Designing an antibody Fv against an Aureobasidium cupin

The target is the Cupin 2 conserved barrel domain-containing protein from Aureobasidium.

Target sequence (residues named without a prefix): MAPKSRKEAEAEVRGWGFSHVFTWTDRPNAHYPPHTHAGVTTHLVLKGSLTLTYPDDPDPRKEQCHVGDRFDVDANKCHEVWIGPEGCTYVIGE

Starting Fv (residues marked HC for heavy chain or LC for light, numbered sequentially along each): VH: QVQLQESGPGLVKPSETLSLTCAVSGHSGDSGDDDGWIRQPPGRGLEWIGSITDGGSTYTNPSLKSRATISVDTSKNQFSLKLNSVTAADTAVYYCARFFDIPSRRNYWGQGTLVTVSS VL: DIQLTQSPSFLSASVGDRVTIICRASQGDDTQFAWYQQKPGKAPKLLIYAIDNLASGVPSRFSGSGSGTEFTLTISSLQPEDFATYYCQQVYDDPSTFGQGTKVEIK

Predicted starting complex, target first:
């Protein structure tokens, strides 16, 4: 149950096959409107929470991510994110 | 490439409002940008004034919150700073910036504009 | 507010020297620290983001490290263009704050 350190989490994400790996922290209640990225990205939550949706899906639903959760976003997949009330720290892999 | 350019008066009288606009040009394509303002009094260090996100959320330095307002005009790709009730202590070079652009792995700063508060 | 204190505030060095600048935070976790270089009359330039990641276009002689409340910028072999003022920044707790700066001058 001990929290994963930044270095341990980054090593784990590199082990998943991502070459550019770094840790990012967003402010409480930050909002990322619908957007895309050119490549596949992975995210491993270390602290706080976020809510994710895929607005272009036929029946979009909101998915909550908490500490230890991983989510990947396919290349060019439209997604929208709301950062939880305590902020969110997560490792990004690209 | 993203480019930022400050505009506004370089001289403001005490007690009046300092008003600056940052024009953003070039294409980034991504959302989640954290844009905002930083100032630097002559010969001194850097002070964060505040930020605004694509979603319209604003965050300002508590030492300035009652006087500082940051806004965005997405139709013009611009964001602005208004600082009310200025004193000589507000004399500084003001920079607008995109604090970090994840795709390019860099930030972007305007060249800075000196604003002098003097009667 | 999180205060950042840089050590040293002033440093005199020769080309080729290894330079180490330390930034200590008054509190907080080690999530998002950045390092900037600023030359006179110019805007700051990002060197390091997210503690130890080299920004695009920055020479590999620059590196960052640290955890907890202590973070370090290292220049492995100082070059003539590296004489500048360096600032650390924390962005994980509002208001974002900067260190007071470290001026690196030629010996």
């Amino acid at each position: 149950m001990a929290p994963k350190s930044r270095k341990e989490a980054e090593a784990e994400v590199r082990g998943w096959g991502f070459s550019h790996v770094f840790t990012w922290t967003d402010r409480p209640n930050a909002h990322y409107p619908p957007h895309t990225h050119a490549g596949v990205t992975t995210h491993l939550v270390l602290k706080g929470s976020l809510t994710l949706t895929y607005p272009d899906d036929p029946d979009p639903r909101k998915e909550q991510c908490h500490v230890g959760d991983r989510f990947d976003v396919d290349a060019n997949k439209c997604h929208e994110v709301w950062i939880g009330p305590e902020g969110c720290t997560y490792v990004i892999g690209e | 490439q993203v480019q930022l350019q400050e505009s506004g008066p370089g001289l403001v009288k005490p007690s009046e409002t300092l008003s600056l606009t940052c024009a953003v040009s070039g294409h980034s394509g991504d959302s989640g940008d954290d844009d905002g303002w930083i100032r630097q009094p002559p010969g001194r260090g850097l002070e964060w004034i505040g930020s605004i996100t694509d979603g319209g959320s604003t965050y300002t330095n508590p030492s300035l919150k009652s006087r500082a307002t940051i806004s965005v005009d997405t139709s013009k790709n611009q964001f602005s700073l208004k600082l009310n009730s200025v004193t000589a202590a507000d004399t500084a070079v003001y920079y607008c910036a995109r604090f970090f652009d994840i795709p390019s792995r860099r930030n972007y700063w305007g060249q800075g504009t000196l604003v002098t508060v003097s009667s | 507010d999180i205060q950042l204190t840089q050590s040293p505030s002033f440093l005199s060095a020769s080309v080729g020297d290894r330079v180490t600048i330390i930034c200590r935070a008054s509190q907080g976790d080690d999530t998002q620290f950045a390092w900037y270089q600023q030359k006179p009359g110019k805007a700051p330039k990002l060197l390091i983001y997210a503690i130890d990641n080299l920004a695009s276009g920055v020479p590999s002689r620059f590196s960052g490290s640290g955890s907890g409340t202590e973070f370090t910028l290292t220049i492995s072999s100082l070059q003539p263009e590296d004489f500048a003022t360096y600032y650390c920044q924390q962005v994980y707790d509002d208001p974002s704050t900067f260190g007071q700066g470290t001026k690196v001058e030629i010996k």

None of these binders was made or tested; all structures and binding effects are predictions.

1. What does HC G55Y do in CDR-H2, where the glycine only grazes the target's H31 and P33? The mutant underperforms the starting design in silico. The tyrosine rests against H31, but HC D54 loses its hold on P33 and HC S31 its hydrogen bond to H35. The ring may crowd the loop.

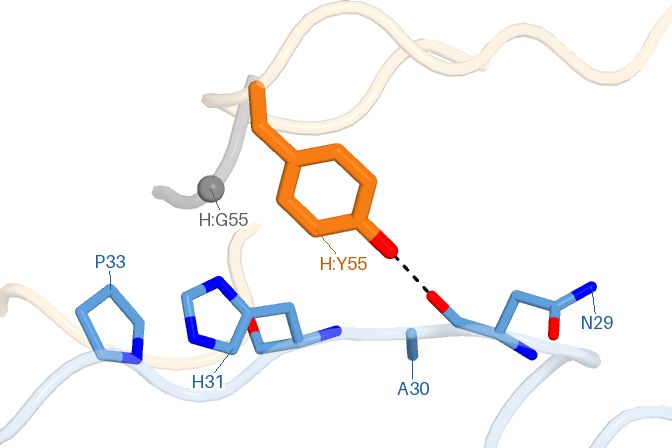
HC G55Y near the target's H31 and P33, with the old side chain gray, the new one orange and target residues blue. These views use one predicted model apiece and draw its polar contacts as dashes; the text goes by what most predictions agree on, which may be fewer bonds.

2. How does HC S31T + LC D29E + LC D30G + LC Y92G fare? HC S31 hydrogen-bonds to H35 and the P33 backbone, LC D29 pairs with K47, LC D30 brushes R6, and LC Y92 leans on T25. Predicted affinity falls sharply. No reliable binding mode emerges, and no single swap can be blamed.

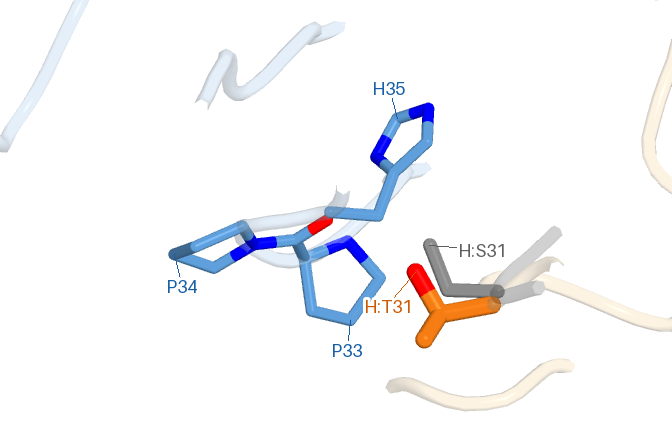
HC S31T, overlaid on the earlier pose, near P33, P34 and H35.

3. What about LC D52L, at a CDR-L2 aspartate that forms a salt bridge with R6 but also sits near the negative E10? It scores far below the starting design in the prediction, with no dependable pose. Leucine cannot pair with arginine, so the bridge is probably worth more than any relief from repulsion.

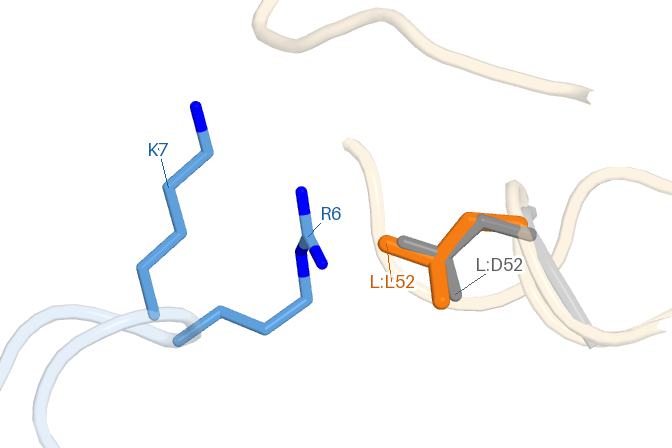
LC D52L beside R6 and K7.

4. Does HC D30E matter, given that this CDR-H1 aspartate just skims T36 and H37? Predicted affinity holds steady. The longer glutamate also brushes A38, while HC S31 loses its hydrogen bond to H35, which suggests neither contact counts for much.

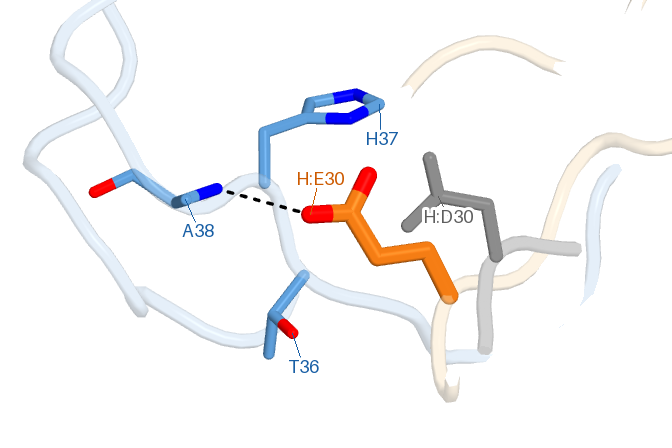
HC D30E near T36, H37 and A38.

5. What happens with HC S57G, at a CDR-H2 serine in faint contact with N29? The prediction is essentially a tie. Glycine has no lasting contact, HC S31 trades its bond to the P33 backbone for contact with Y32, and LC N53 gains a hydrogen bond to H20. The serine seems dispensable.

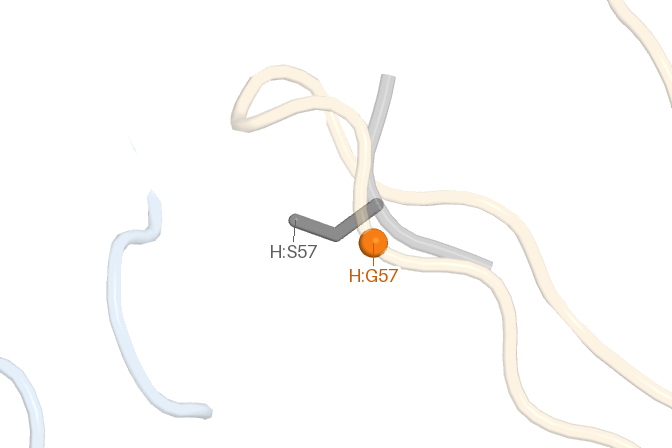
HC S57G, with the old binder overlaid on the new pose and no target residue close enough to draw.

6. How does LC D30Q play out, where the CDR-L1 aspartate lightly touches R6? The mutant comes out behind in the prediction, and its placement is uncertain. A negative charge near the arginine may help even without close contact.

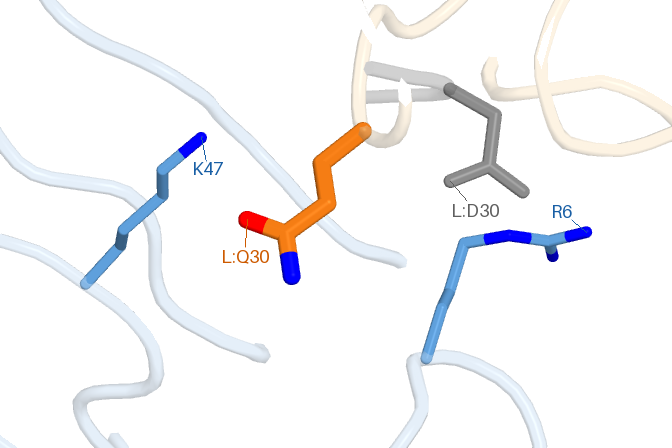
LC D30Q, overlaid on the earlier pose, near R6 and K47.

7. And HC D30S, back at the aspartate that skims T36 and H37? It performs about the same in silico. Serine makes no stable contact, and the bond from HC S31 to H35 disappears again. With glutamate and serine both tolerated, this position seems to need neither charge nor length.

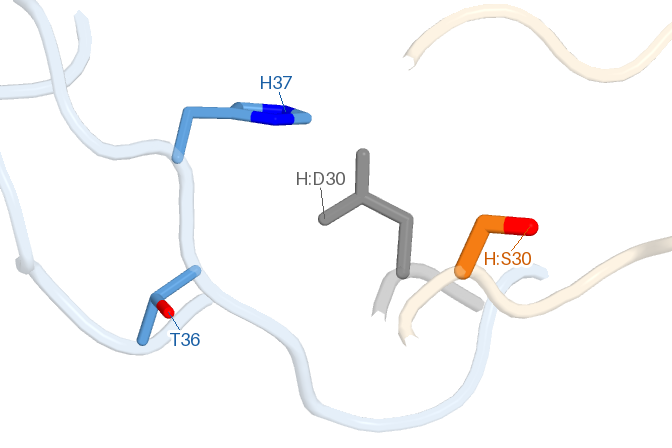
HC D30S near T36 and H37.

8. What comes of HC D30S + LC D29I + LC T31S + LC D94T? HC D30 is peripheral, LC D29 and LC D94 form salt bridges with K47 and R27 respectively, and LC T31 hydrogen-bonds to T25 and touches T89. Predicted affinity drops steeply, and no convincing complex forms. HC D30S was harmless alone, so suspicion falls on the light-chain swaps, which remove charges facing basic residues.

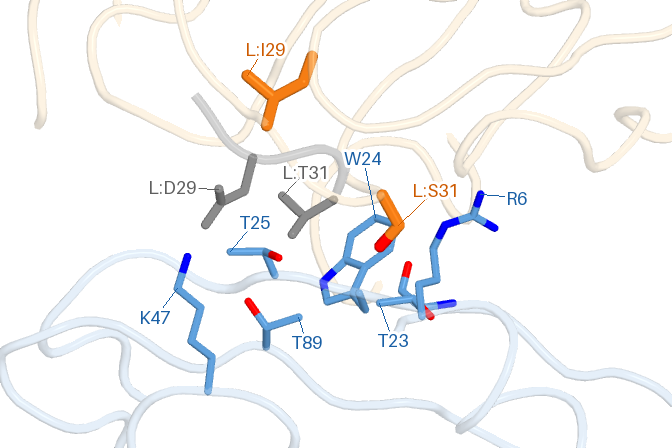
LC T31S and LC D29I, overlaid on the earlier pose, near R6, T25, K47 and T89.

9. What does LC Q32Y do, where the CDR-L1 glutamine lies against W24 and T25 and hydrogen-bonds to the T25 backbone? It underperforms in silico, without a trustworthy pose. The ring is probably too bulky for this spot on the strand, and it cannot reproduce the amide's bonding geometry.

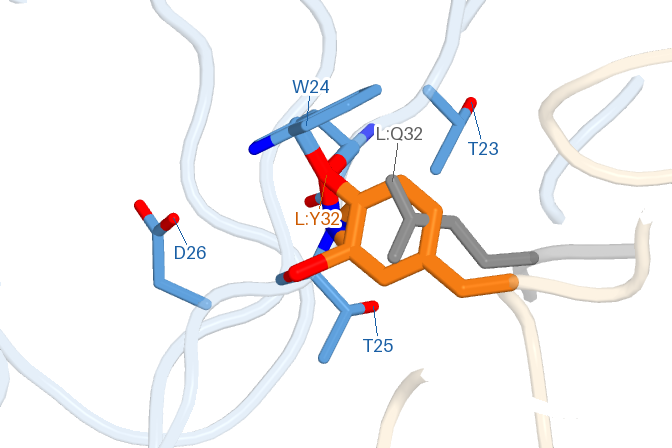
LC Q32Y beside T23, W24, T25 and D26.

10. How about HC D34N + LC D29E + LC Y49S + LC D52S? The aspartates pair with R27, K47 and R6, in that order, while the framework's LC Y49 hydrogen-bonds to H20 and covers F22. The mutant comes out far behind in the prediction, and its position is unresolved. Losing charges and an aromatic ring is a plausible cause, though the effects cannot be separated.

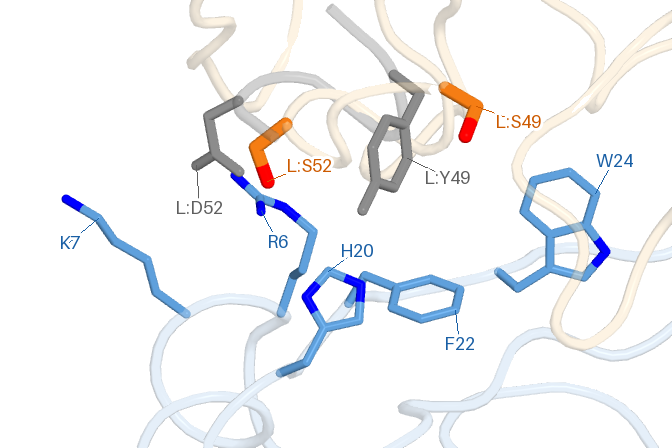
LC D52S and LC Y49S near R6, H20 and F22.

11. What does LC V91S change, at a CDR-L3 valine with no persistent target contact? Predicted affinity rises sharply, and this becomes the working design. The serine makes no persistent contact either. LC T31 moves from T89 toward W24 and T25, and HC S31 loses its bond to the P33 backbone. A smaller, polar residue may let the neighboring loops settle, but the contacts do not explain so large a gain.

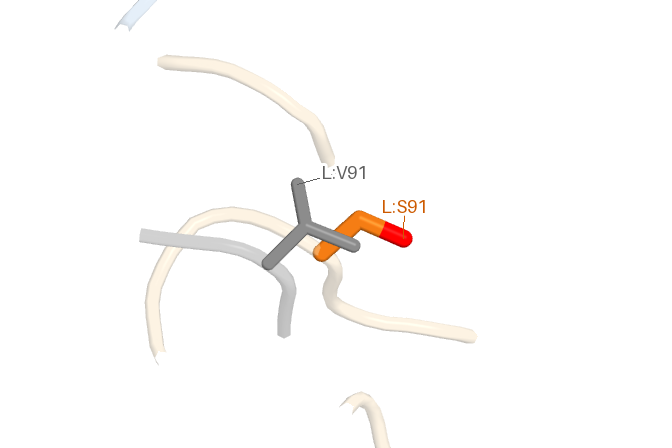
LC V91S, with no target residue close enough to draw.

12. Does LC D93L make a difference, at another CDR-L3 position that stays clear of the target? It runs level with the working design in silico. Leucine stays clear too, so this charge, with no partner on the target, appears optional.

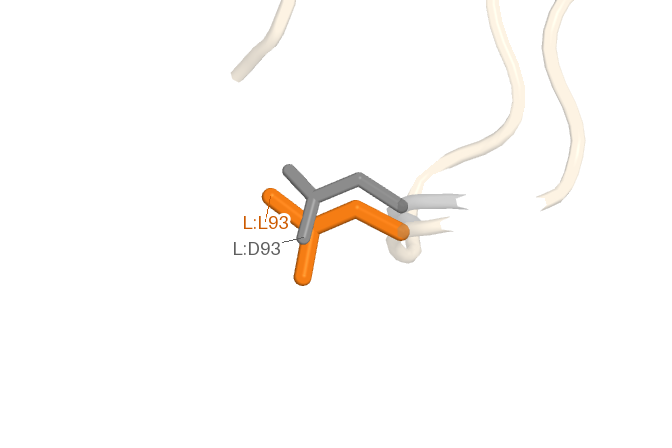
LC D93L, with no target residue near enough to show.

13. What follows from HC Y59E, where the CDR-H2 tyrosine lies against R27? The mutant scores far below the working design in the prediction. Glutamate fails to engage R27 and the binder shifts. LC T31 leaves W24 and T25, and LC D30 loses the salt bridge it has with R6 in the working design. The arginine seems to need a ring's flat surface here more than another acid.

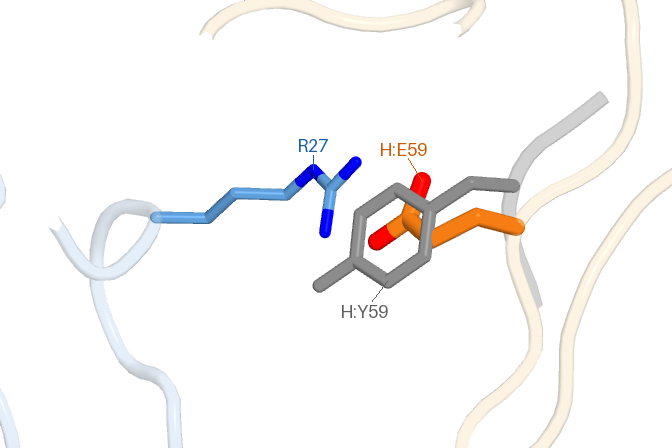
HC Y59E beside R27.

14. What about HC I102P, at a CDR-H3 isoleucine that touches F22? Predicted affinity is little changed. Proline loses that contact, while LC T31 gives up T23 and W24 and gains a hydrogen bond to the T25 backbone. Either the isoleucine adds little or these changes offset each other.

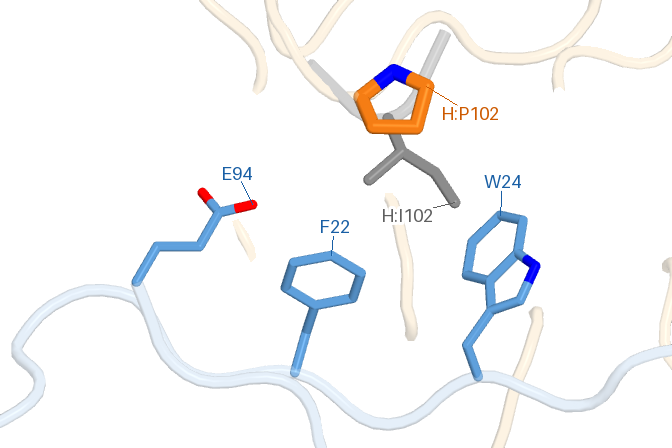
HC I102P near F22, W24 and E94.

15. Where does HC D34G + LC D30G + LC T31S + LC D52S land? HC D34 pairs with R27, LC D30 and LC D52 pair with R6, and LC T31 lies along T23 to T25, hydrogen-bonding to T25. It underperforms badly in silico. The binder shifts, those salt bridges vanish, LC S31 bonds to the T23 backbone instead, and the LC G66 backbone lets go of R6. Stripping acids from both arginines is the likely cost, though no swap is isolated.

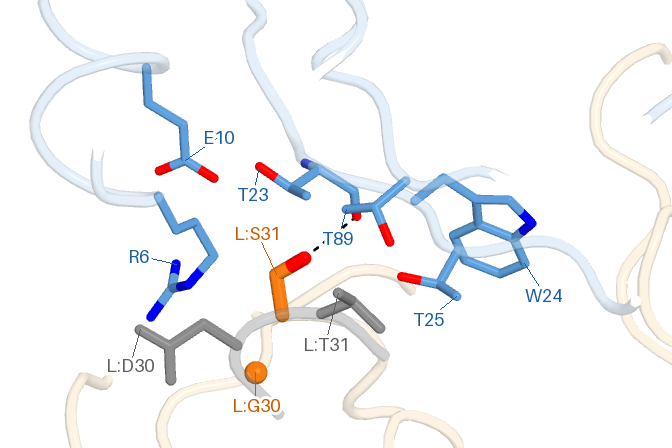
LC T31S and LC D30G near R6, T23, W24 and T25.

16. How does HC D34E + HC D54N + LC D93L + LC S96I perform? HC D34 pairs with R27, HC D54 now only grazes P33, and neither light-chain residue holds the target. The mutant comes out ahead in the prediction, and all four swaps join the working design. HC E34 keeps the salt bridge, HC N54 still grazes P33, LC L93 stays clear and LC I96 brushes R27, while LC T31 eases off W24 and T25. A better fit around R27 is possible, but no swap can claim the credit, and LC D93L alone was neutral.

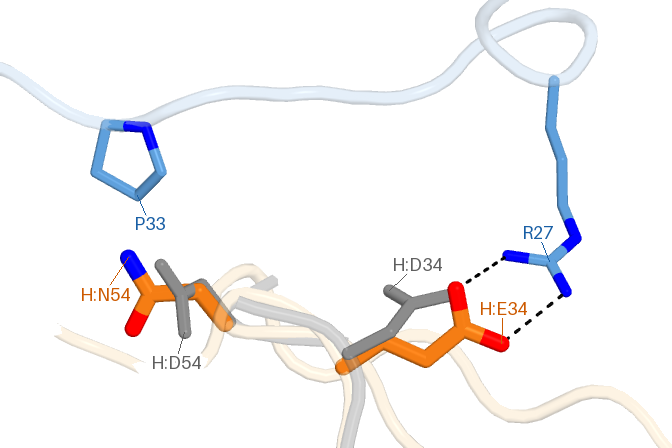
HC D54N and HC D34E near R27 and P33.

17. What does LC Q32N do to the glutamine that rests on W24 and T25 and bonds to the T25 backbone? It outperforms the working design in silico and is kept. Asparagine preserves those contacts, and LC T31 leaves T23 to settle against T25 and hydrogen-bond to its backbone. The shorter amide may draw the loop closer to the strand, which fits the poorer showing of tyrosine.

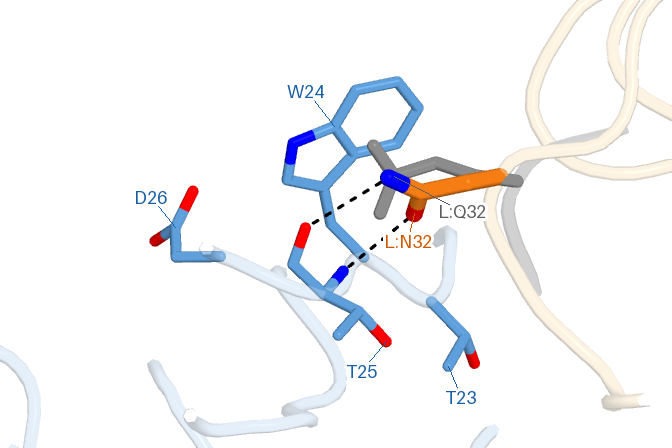
LC Q32N beside T23, W24, T25 and D26.

The best design overall carries HC D34E + HC D54N + LC Q32N + LC V91S + LC D93L + LC S96I. Its predicted affinity is far above the start's, and its interface is modelled with confidence.

Final sequence: VH: QVQLQESGPGLVKPSETLSLTCAVSGHSGDSGDEDGWIRQPPGRGLEWIGSITNGGSTYTNPSLKSRATISVDTSKNQFSLKLNSVTAADTAVYYCARFFDIPSRRNYWGQGTLVTVSS VL: DIQLTQSPSFLSASVGDRVTIICRASQGDDTNFAWYQQKPGKAPKLLIYAIDNLASGVPSRFSGSGSGTEFTLTISSLQPEDFATYYCQQSYLDPITFGQGTKVEIK

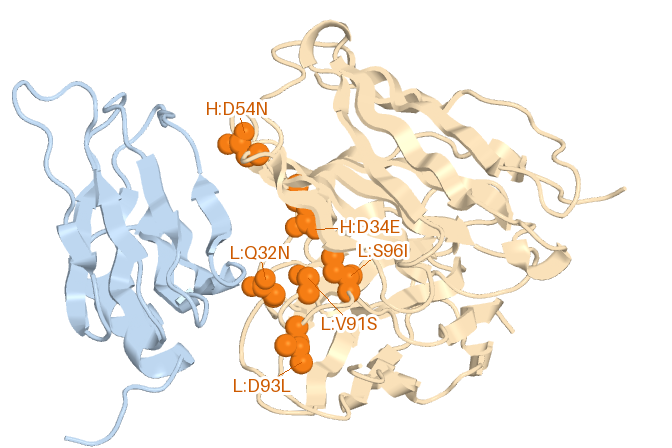
The final complex, with the target pale blue, the binder pale orange and the changed side chains as orange spheres.

The predictions favor a binder that meets this target's basic residues with acids and its F22 to T25 strand with a close fit. R6 wants aspartates at LC 30 and LC 52, even with E10 nearby, and is also held by LC I51 and the LC G66 backbone. R27 takes acids at HC 34 and LC 94, plus the ring of HC Y59. K47 pairs with LC D29. Along the strand, the predictions favor compact hydrogen-bonding side chains, LC T31 and LC N32, with LC Y49 and LC A50 covering F22. The evidence for LC D29, LC T31, LC Y49, LC D94 and the acid at HC 34 is less direct, since they were only changed in groups.

Behind the interface, serine is strongly preferred to valine at LC 91, while HC 30, HC 57, HC 102 and LC 93 tolerate the swaps tried. The predictions argue against neutralizing the acids around R6, trading HC Y59 for an acid, or putting a bulky tyrosine at LC 32 or HC 55.